Client: The target is the HigA family addiction module antidote protein from Pseudomonadota: MAGGPSACPATPASQNRLARAMCVPPRRINEIVHGQRAITADTALRLAHVLGTSAQFWLGLQADYDLEQARQVDMGGMVKLTG

The starting antibody Fv, numbered sequentially along each chain, is: VH: QVQLQQPGTELVNPGASLKMSCKTSGYDFIIYILHWVKQTPGQGLEWIGAIAPLFNAKSYSQKFKGKATLTTDTSSSTAYMQLSSLTSEDSAVYYCARLDKDGSTYWGQGTSVTVSS VL: QIVLTQSPSSLAVSVGEKVTLSCKSSQSLFDKDENKDLLAWYQQKSGRSPKLLLHWASTRSSGVPDRFTGSGSGTDFTLTISSVKAEDLAVYYCQQLLSLIPTFGGGTKLEIK

In silico complex, binder last:
Amino acid sequence: MAGGPSACPATPASQNRLARAMCVPPRRINEIVHGQRAITADTALRLAHVLGTSAQFWLGLQADYDLEQARQVDMGGMVKLTG
Amino acid sequence: QVQLQQPGTELVNPGASLKMSCKTSGYDFIIYILHWVKQTPGQGLEWIGAIAPLFNAKSYSQKFKGKATLTTDTSSSTAYMQLSSLTSEDSAVYYCARLDKDGSTYWGQGTSVTVSS
Amino acid sequence: QIVLTQSPSSLAVSVGEKVTLSCKSSQSLFDKDENKDLLAWYQQKSGRSPKLLLHWASTRSSGVPDRFTGSGSGTDFTLTISSVKAEDLAVYYCQQLLSLIPTFGGGTKLEIK
């Protein structure tokens, strides 16, 4: 989820507050903020419960990020399989 | 008390870009999600996109991909939306609001954008 | 994406009448993890920002009069105003909060005769 490095660094106090609300170690939040950890289903469920709106919202954000990173793949050698 | 402050009116030329602000106070800006909503007469409320500042994570509706860009300045607790390549179809009122698990209780007053010909 | 269809598009009623507004979703809004239908209702008066009335389909937000009630589940939702007051002149919107793109319905304009 975390896109690459943030242009505006998040404060440790805000990360710790969110981690406590989610009942996760602060390192999990820190790693997501710094792009070292993806938002998994467990994290999405906890974020949705604490912040809203749904796990689908958070997993969707992660999926969009993953697609943007992957779109740097050269498609030139691939062929479509028709049905 | 939670407040979201937006400039009231922007008059811009076609083809230009506009970066509008949503200055927040009264809550921990970094933790909560902000989202943006467009309202034109006769079309109601259209969801544009959201930003989760802590994660620098963004979501856009398909219609606004390439049109809107969401950013934040954490040091000033301010969210921004930039609209590019403005046309008359972009003339509307634009709201920022905090997106919570219970929906959106806190809204800005809206920025009325007029794209002149 | 999830489409919300509101009906009627407009209506006019007299003060004191009961009003029922419909919001239908293209897919279920039930979130099994929270055990709630993730639908909100907003009131918007001319020239003002939207005001949250109900969340989780039927839970009244703080300060909202009890004449506003929400009902329904899954795909079919209703906002009821039991005895309309003059100040209820507004457009009413539903919004789903289940998907990545939390779409709005098209709105219902309530006019007072």

Consultant: The structures and binding effects here are all computed predictions, not measurements.

Client: The first candidate is heavy-chain D28T + light-chain L98Y + L100V. D28 hydrogen-bonds to target S14 and forms a salt bridge with R17, L98's backbone bonds to target S54, and L100 lies against target F57 and G60.

Consultant: Predicted affinity is much lower. Y98 adds a bond to target Q56 and V100 keeps the same partners, but T28 retains only a hydrogen bond to target R17. Nearby heavy-chain packing also loosens, which may contribute, though no substitution is isolated.

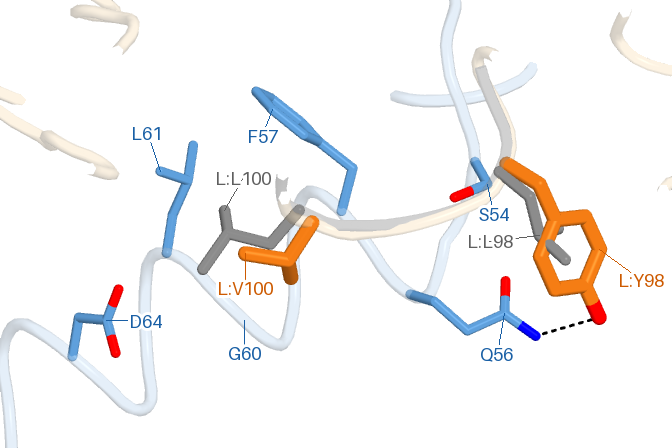
Light-chain L98Y + L100V near target S54, Q56 and F57, with old side chains gray, new ones orange and target residues blue. Here and below, any dashes link polar atoms that lie close in one sampled model; the discussion ignores those that don't recur across predictions.

Client: What about light-chain L97Y + S99R? Both original residues graze target S54, and S99 also Q56.

Consultant: This is expected to hurt badly. Neither new residue can be placed reliably, so contacts offer no explanation.

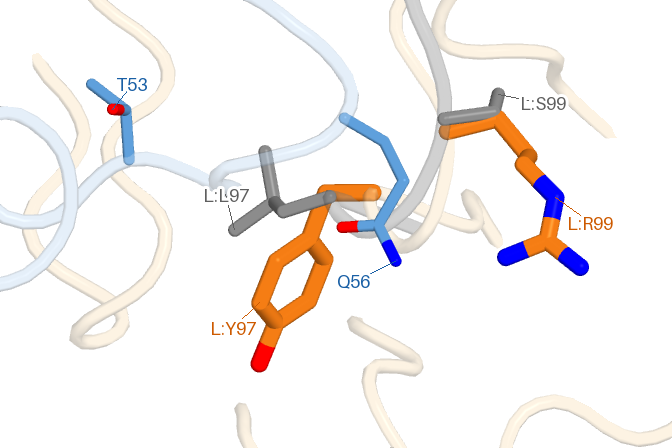
Light-chain L97Y + S99R near target T53 and Q56.

Client: And heavy-chain I30D + D100S + light-chain L97V? I30 rests on target A10 and S14, while D100 and L97 skim target L51 and S54, respectively.

Consultant: It comes out behind in the prediction, so the starting design stays. D30 bonds to target S14 and S100 to target G52's backbone, but the light chain loses target L45 and H49, perhaps offsetting those gains.

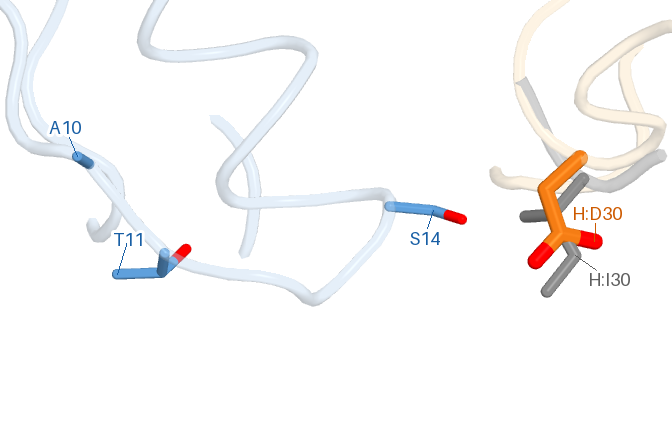
Heavy-chain I30D beside target A10, T11 and S14.

Client: Next is heavy-chain Y32L + light-chain L100Y. Y32 touches target L51, and L100 meets target F57 and G60.

Consultant: The pair is predicted to boost binding and becomes the best design so far. Y100 reaches farther along the target helix, adding L61 and a hydrogen bond to D64. L32 has no stable contact, and heavy-chain I33 takes over target L51. Either change could be responsible.

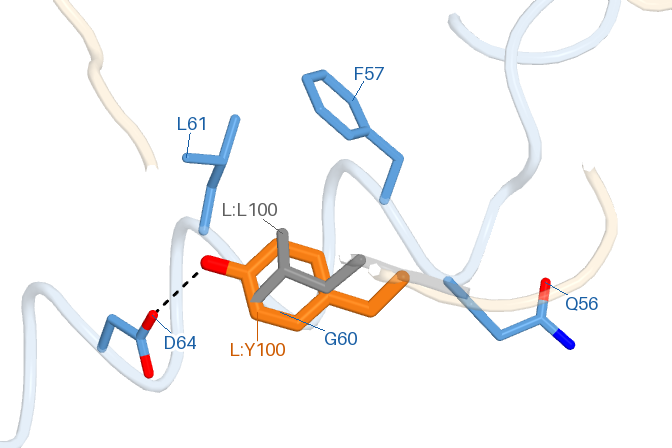
Light-chain L100Y beside target F57, G60, L61 and D64.

Client: On that design, what does heavy-chain A50L + F55L + K101Y do? A50 touches target F57, F55 nestles among target I32, V33, L47 and W58, and K101 bonds to the target backbone at A48 and G52.

Consultant: The predicted effect is strongly negative. L50 keeps target F57, but L55 loses target I32 and V33, and Y101 trades the backbone bonds for packing. A less well filled hydrophobic patch and the missing bonds are both plausible causes.

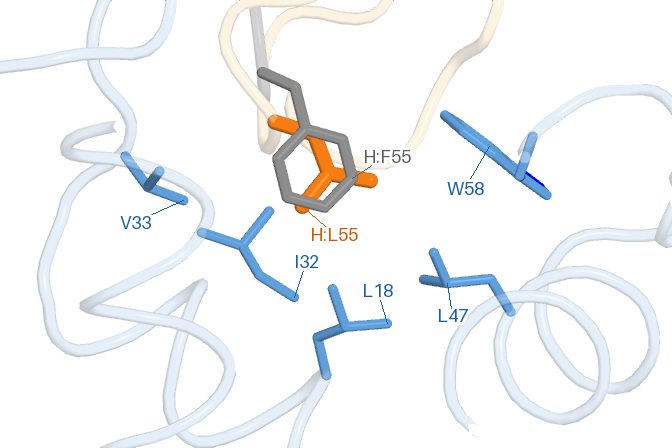
Heavy-chain F55L among target I32, V33, L47 and W58.

Client: Consider heavy-chain F55G + L99P + light-chain L98I. F55 covers that patch, L99 grazes target G52, and L98's backbone bonds to target S54.

Consultant: It falls far behind in the prediction, with no dependable pose. Glycine removes the aromatic ring and proline may distort CDR-H3, but those reasons are inferred from chemistry alone.

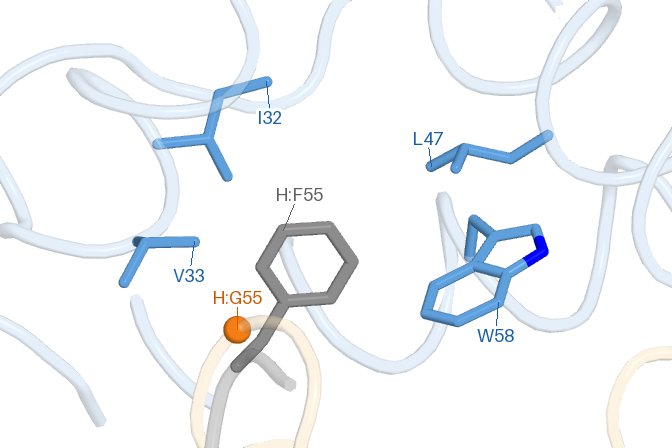
Heavy-chain F55G, overlaid on the earlier design's pose, with target I32, V33, L47 and W58.

Client: How about heavy-chain F55N + D100N? F55 sits in the same patch, and D100 brushes target L51 and G52.

Consultant: This is predicted to diminish binding sharply. The pose shifts: N55 meets target I39 and Q62 instead, and N100 bonds to target L51's backbone. A small polar amide probably suits the hydrophobic patch poorly.

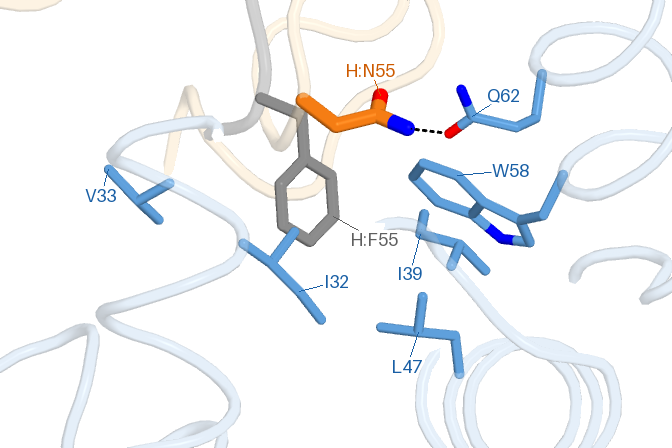
Heavy-chain F55N with target I32, I39, L47, W58 and Q62.

Client: What of heavy-chain I31L + A52V + L54I? I31 contacts target L18 and L51, A52 target W58, and L54 target A10 and V33.

Consultant: Predicted affinity is higher, making this the best design so far. L31 now lies against target R17 and L18, I54 against target Q15 and L18, and V52 spans target F57 and W58. Together they may fit these helices more closely.

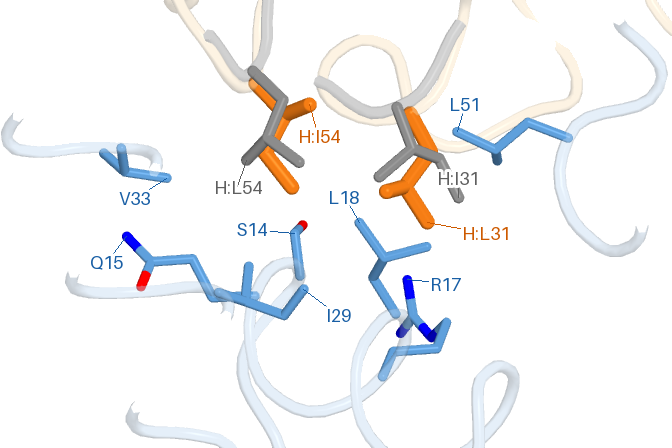
Heavy-chain I31L + L54I near target Q15, R17, L18, V33 and L51.

Client: From there, take light-chain K32E + Y100L. K32 has no lasting contact, while Y100 touches target F57, G60, L61 and D64.

Consultant: Predicted affinity is about the same, and neither substitution is kept. E32 stays unengaged, and L100 loses target D64 while holding the rest. The tyrosine's hydrogen bond therefore looks dispensable.

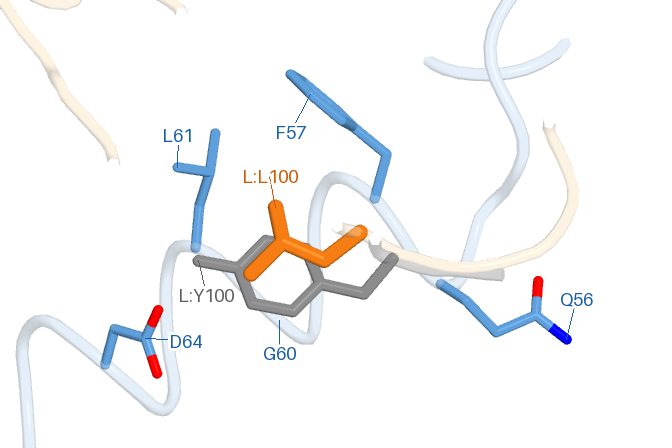
Light-chain Y100L beside target F57, G60, L61 and D64.

Client: And heavy-chain L32F + light-chain Y100L? L32 lacks a steady partner, and Y100 spans target F57 to D64.

Consultant: That is expected to hurt. F32 takes target L51 from heavy-chain I33, while heavy-chain L31 loses target L18 and K101 its bond to target A48. Since Y100L is tolerated in the previous candidate, the ring at position 32 is the likelier cause.

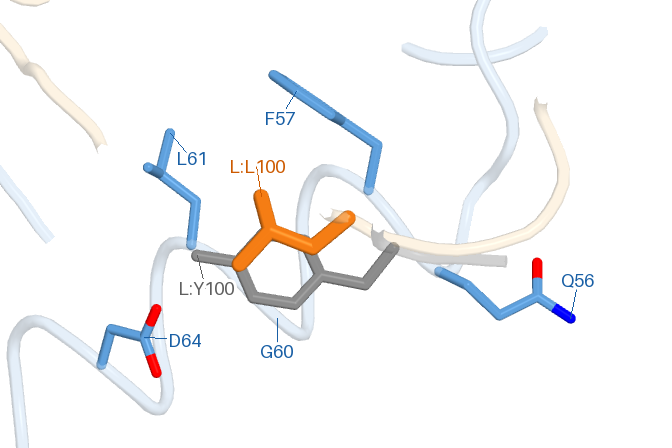
Light-chain Y100L with target Q56, F57, L61 and D64.

Client: What about heavy-chain I33P + K58R + light-chain Y100L? I33 contacts target L51, F57 and W58, K58 grazes target L61, and Y100 sits as before.

Consultant: Predicted affinity is lower. P33 exchanges target L51 for T53, R58 makes only glancing contacts, and L100 loses target D64. Bonds to target A48 and H49 also disappear. Proline may be reshaping CDR-H1.

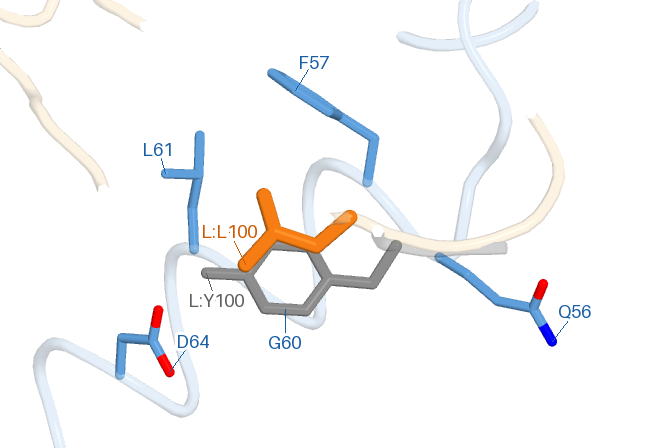
Light-chain Y100L against target F57, G60, L61 and D64.

Client: Next comes heavy-chain I30D + A57L + light-chain P102Y. I30 touches target S14, and the others have no consistent contact.

Consultant: The prediction is level. D30 bonds to target T11 and S14, L57 reaches target A2 and L61, and Y102 meets target F57. Other binder residues lose target L51, F57 and L61, so the changes may cancel.

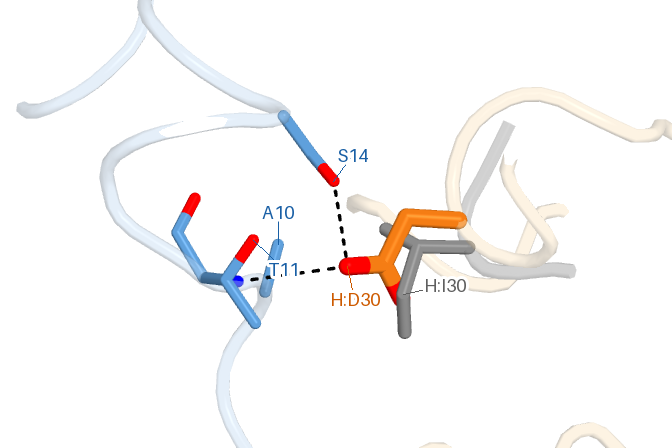
Heavy-chain I30D near target A10, T11 and S14.

Client: And just heavy-chain A57L + light-chain P102Y, at those unengaged positions?

Consultant: Predicted binding hardly moves. L57 gains target A2, L61 and Y65, and Y102 target F57, but light-chain Y100 loses L61 and heavy-chain A50 loses F57. The newcomers seem largely to replace existing contacts.

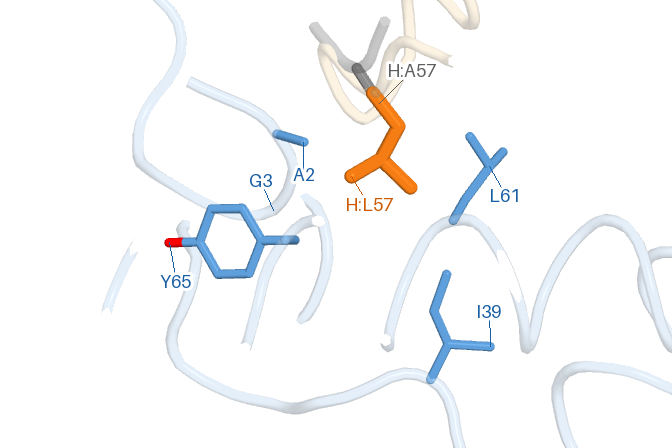
Heavy-chain A57L near target A2, L61 and Y65.

Client: What about heavy-chain K58R + light-chain P102Y? K58 skims target L61, and P102 has no firm partner.

Consultant: The predicted effect is neutral. R58 remains marginal, and Y102 touches target F57 without evident benefit. Tolerance of K58R here points further to I33P in the earlier decline.

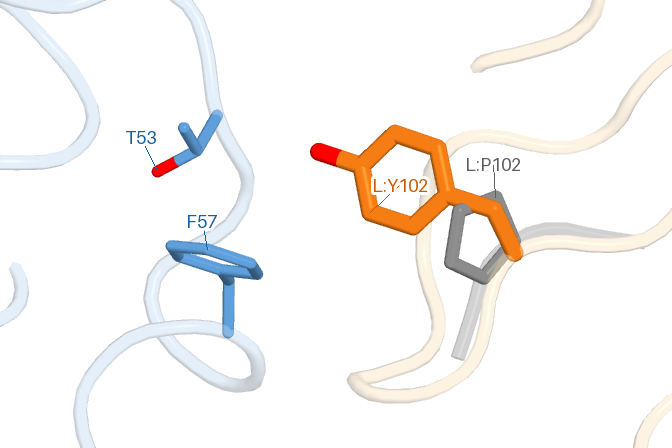
Light-chain P102Y beside target T53 and F57.

Client: How does light-chain L97H + Y100T fare? L97 brushes target S54, and Y100 covers target F57, G60, L61 and D64.

Consultant: It roughly ties in the prediction. H97 grazes target G52 and S54, T100 contacts only target Q56, and the backbone bond to target S54 passes from light-chain L98 to S99. Light-chain position 100 apparently needs no large side chain.

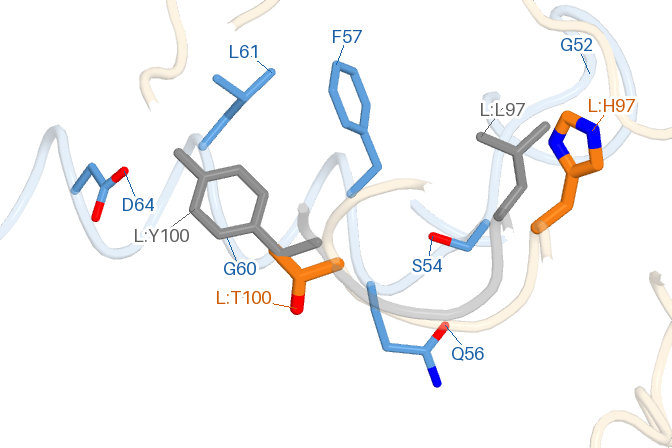
Light-chain L97H + Y100T near target G52, S54, Q56 and F57.

Client: And heavy-chain D28S + I30L + D100E? D28 bonds to target S14 and R17, I30 touches S14, and D100 skims target L51 and G52.

Consultant: Predicted affinity is essentially unchanged. S28 gives up the salt bridge and the light chain loses target L45 and H49, while L30 adds target A10 and E100 settles against target G52. The lost contacts are presumably either modest or compensated.

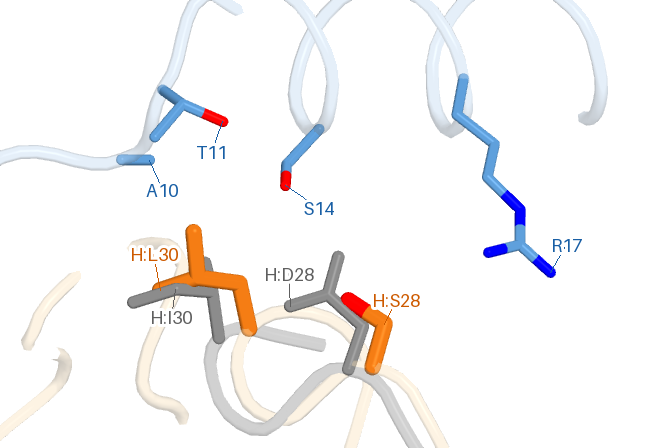
Heavy-chain D28S + I30L near target A10, S14 and R17.

Client: Which design is best overall?

Consultant: The eighth candidate, which comes out ahead of the start in the prediction and has a confidently modelled interface. It carries heavy-chain I31L + Y32L + A52V + L54I + light-chain L100Y: VH: QVQLQQPGTELVNPGASLKMSCKTSGYDFILLILHWVKQTPGQGLEWIGAIVPIFNAKSYSQKFKGKATLTTDTSSSTAYMQLSSLTSEDSAVYYCARLDKDGSTYWGQGTSVTVSS VL: QIVLTQSPSSLAVSVGEKVTLSCKSSQSLFDKDENKDLLAWYQQKSGRSPKLLLHWASTRSSGVPDRFTGSGSGTDFTLTISSVKAEDLAVYYCQQLLSYIPTFGGGTKLEIK

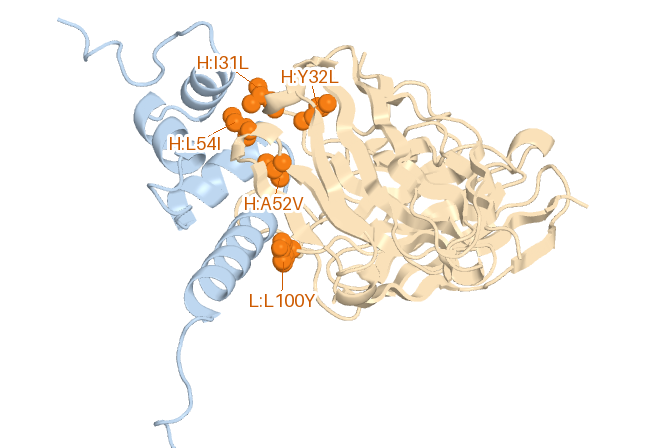
The final complex, with the target pale blue, the binder pale orange and side chains that differ from the start as orange spheres.

Client: So what does this target want from a binder?

Consultant: The predictions favor a hydrophobic heavy-chain core: aromatic F55 on target I32, V33, L47 and W58, branched I33 and V52 on target F57 and W58, and aliphatic L31 and I54 around target L18. They also favor keeping heavy-chain K101, which bonds to the target backbone, and leucine over an aromatic ring at heavy-chain 32.

The edges look more forgiving. Heavy-chain D28's salt bridge and light-chain Y100's bond can each be lost at little predicted cost, and extra bulk at heavy-chain 57 or light-chain 102 brings no clear gain. The predictions argue against shrinking heavy-chain F55, putting proline at heavy-chain 33 or 99, and enlarging light-chain 97 and 99 together, though all these lessons rest on combined substitutions.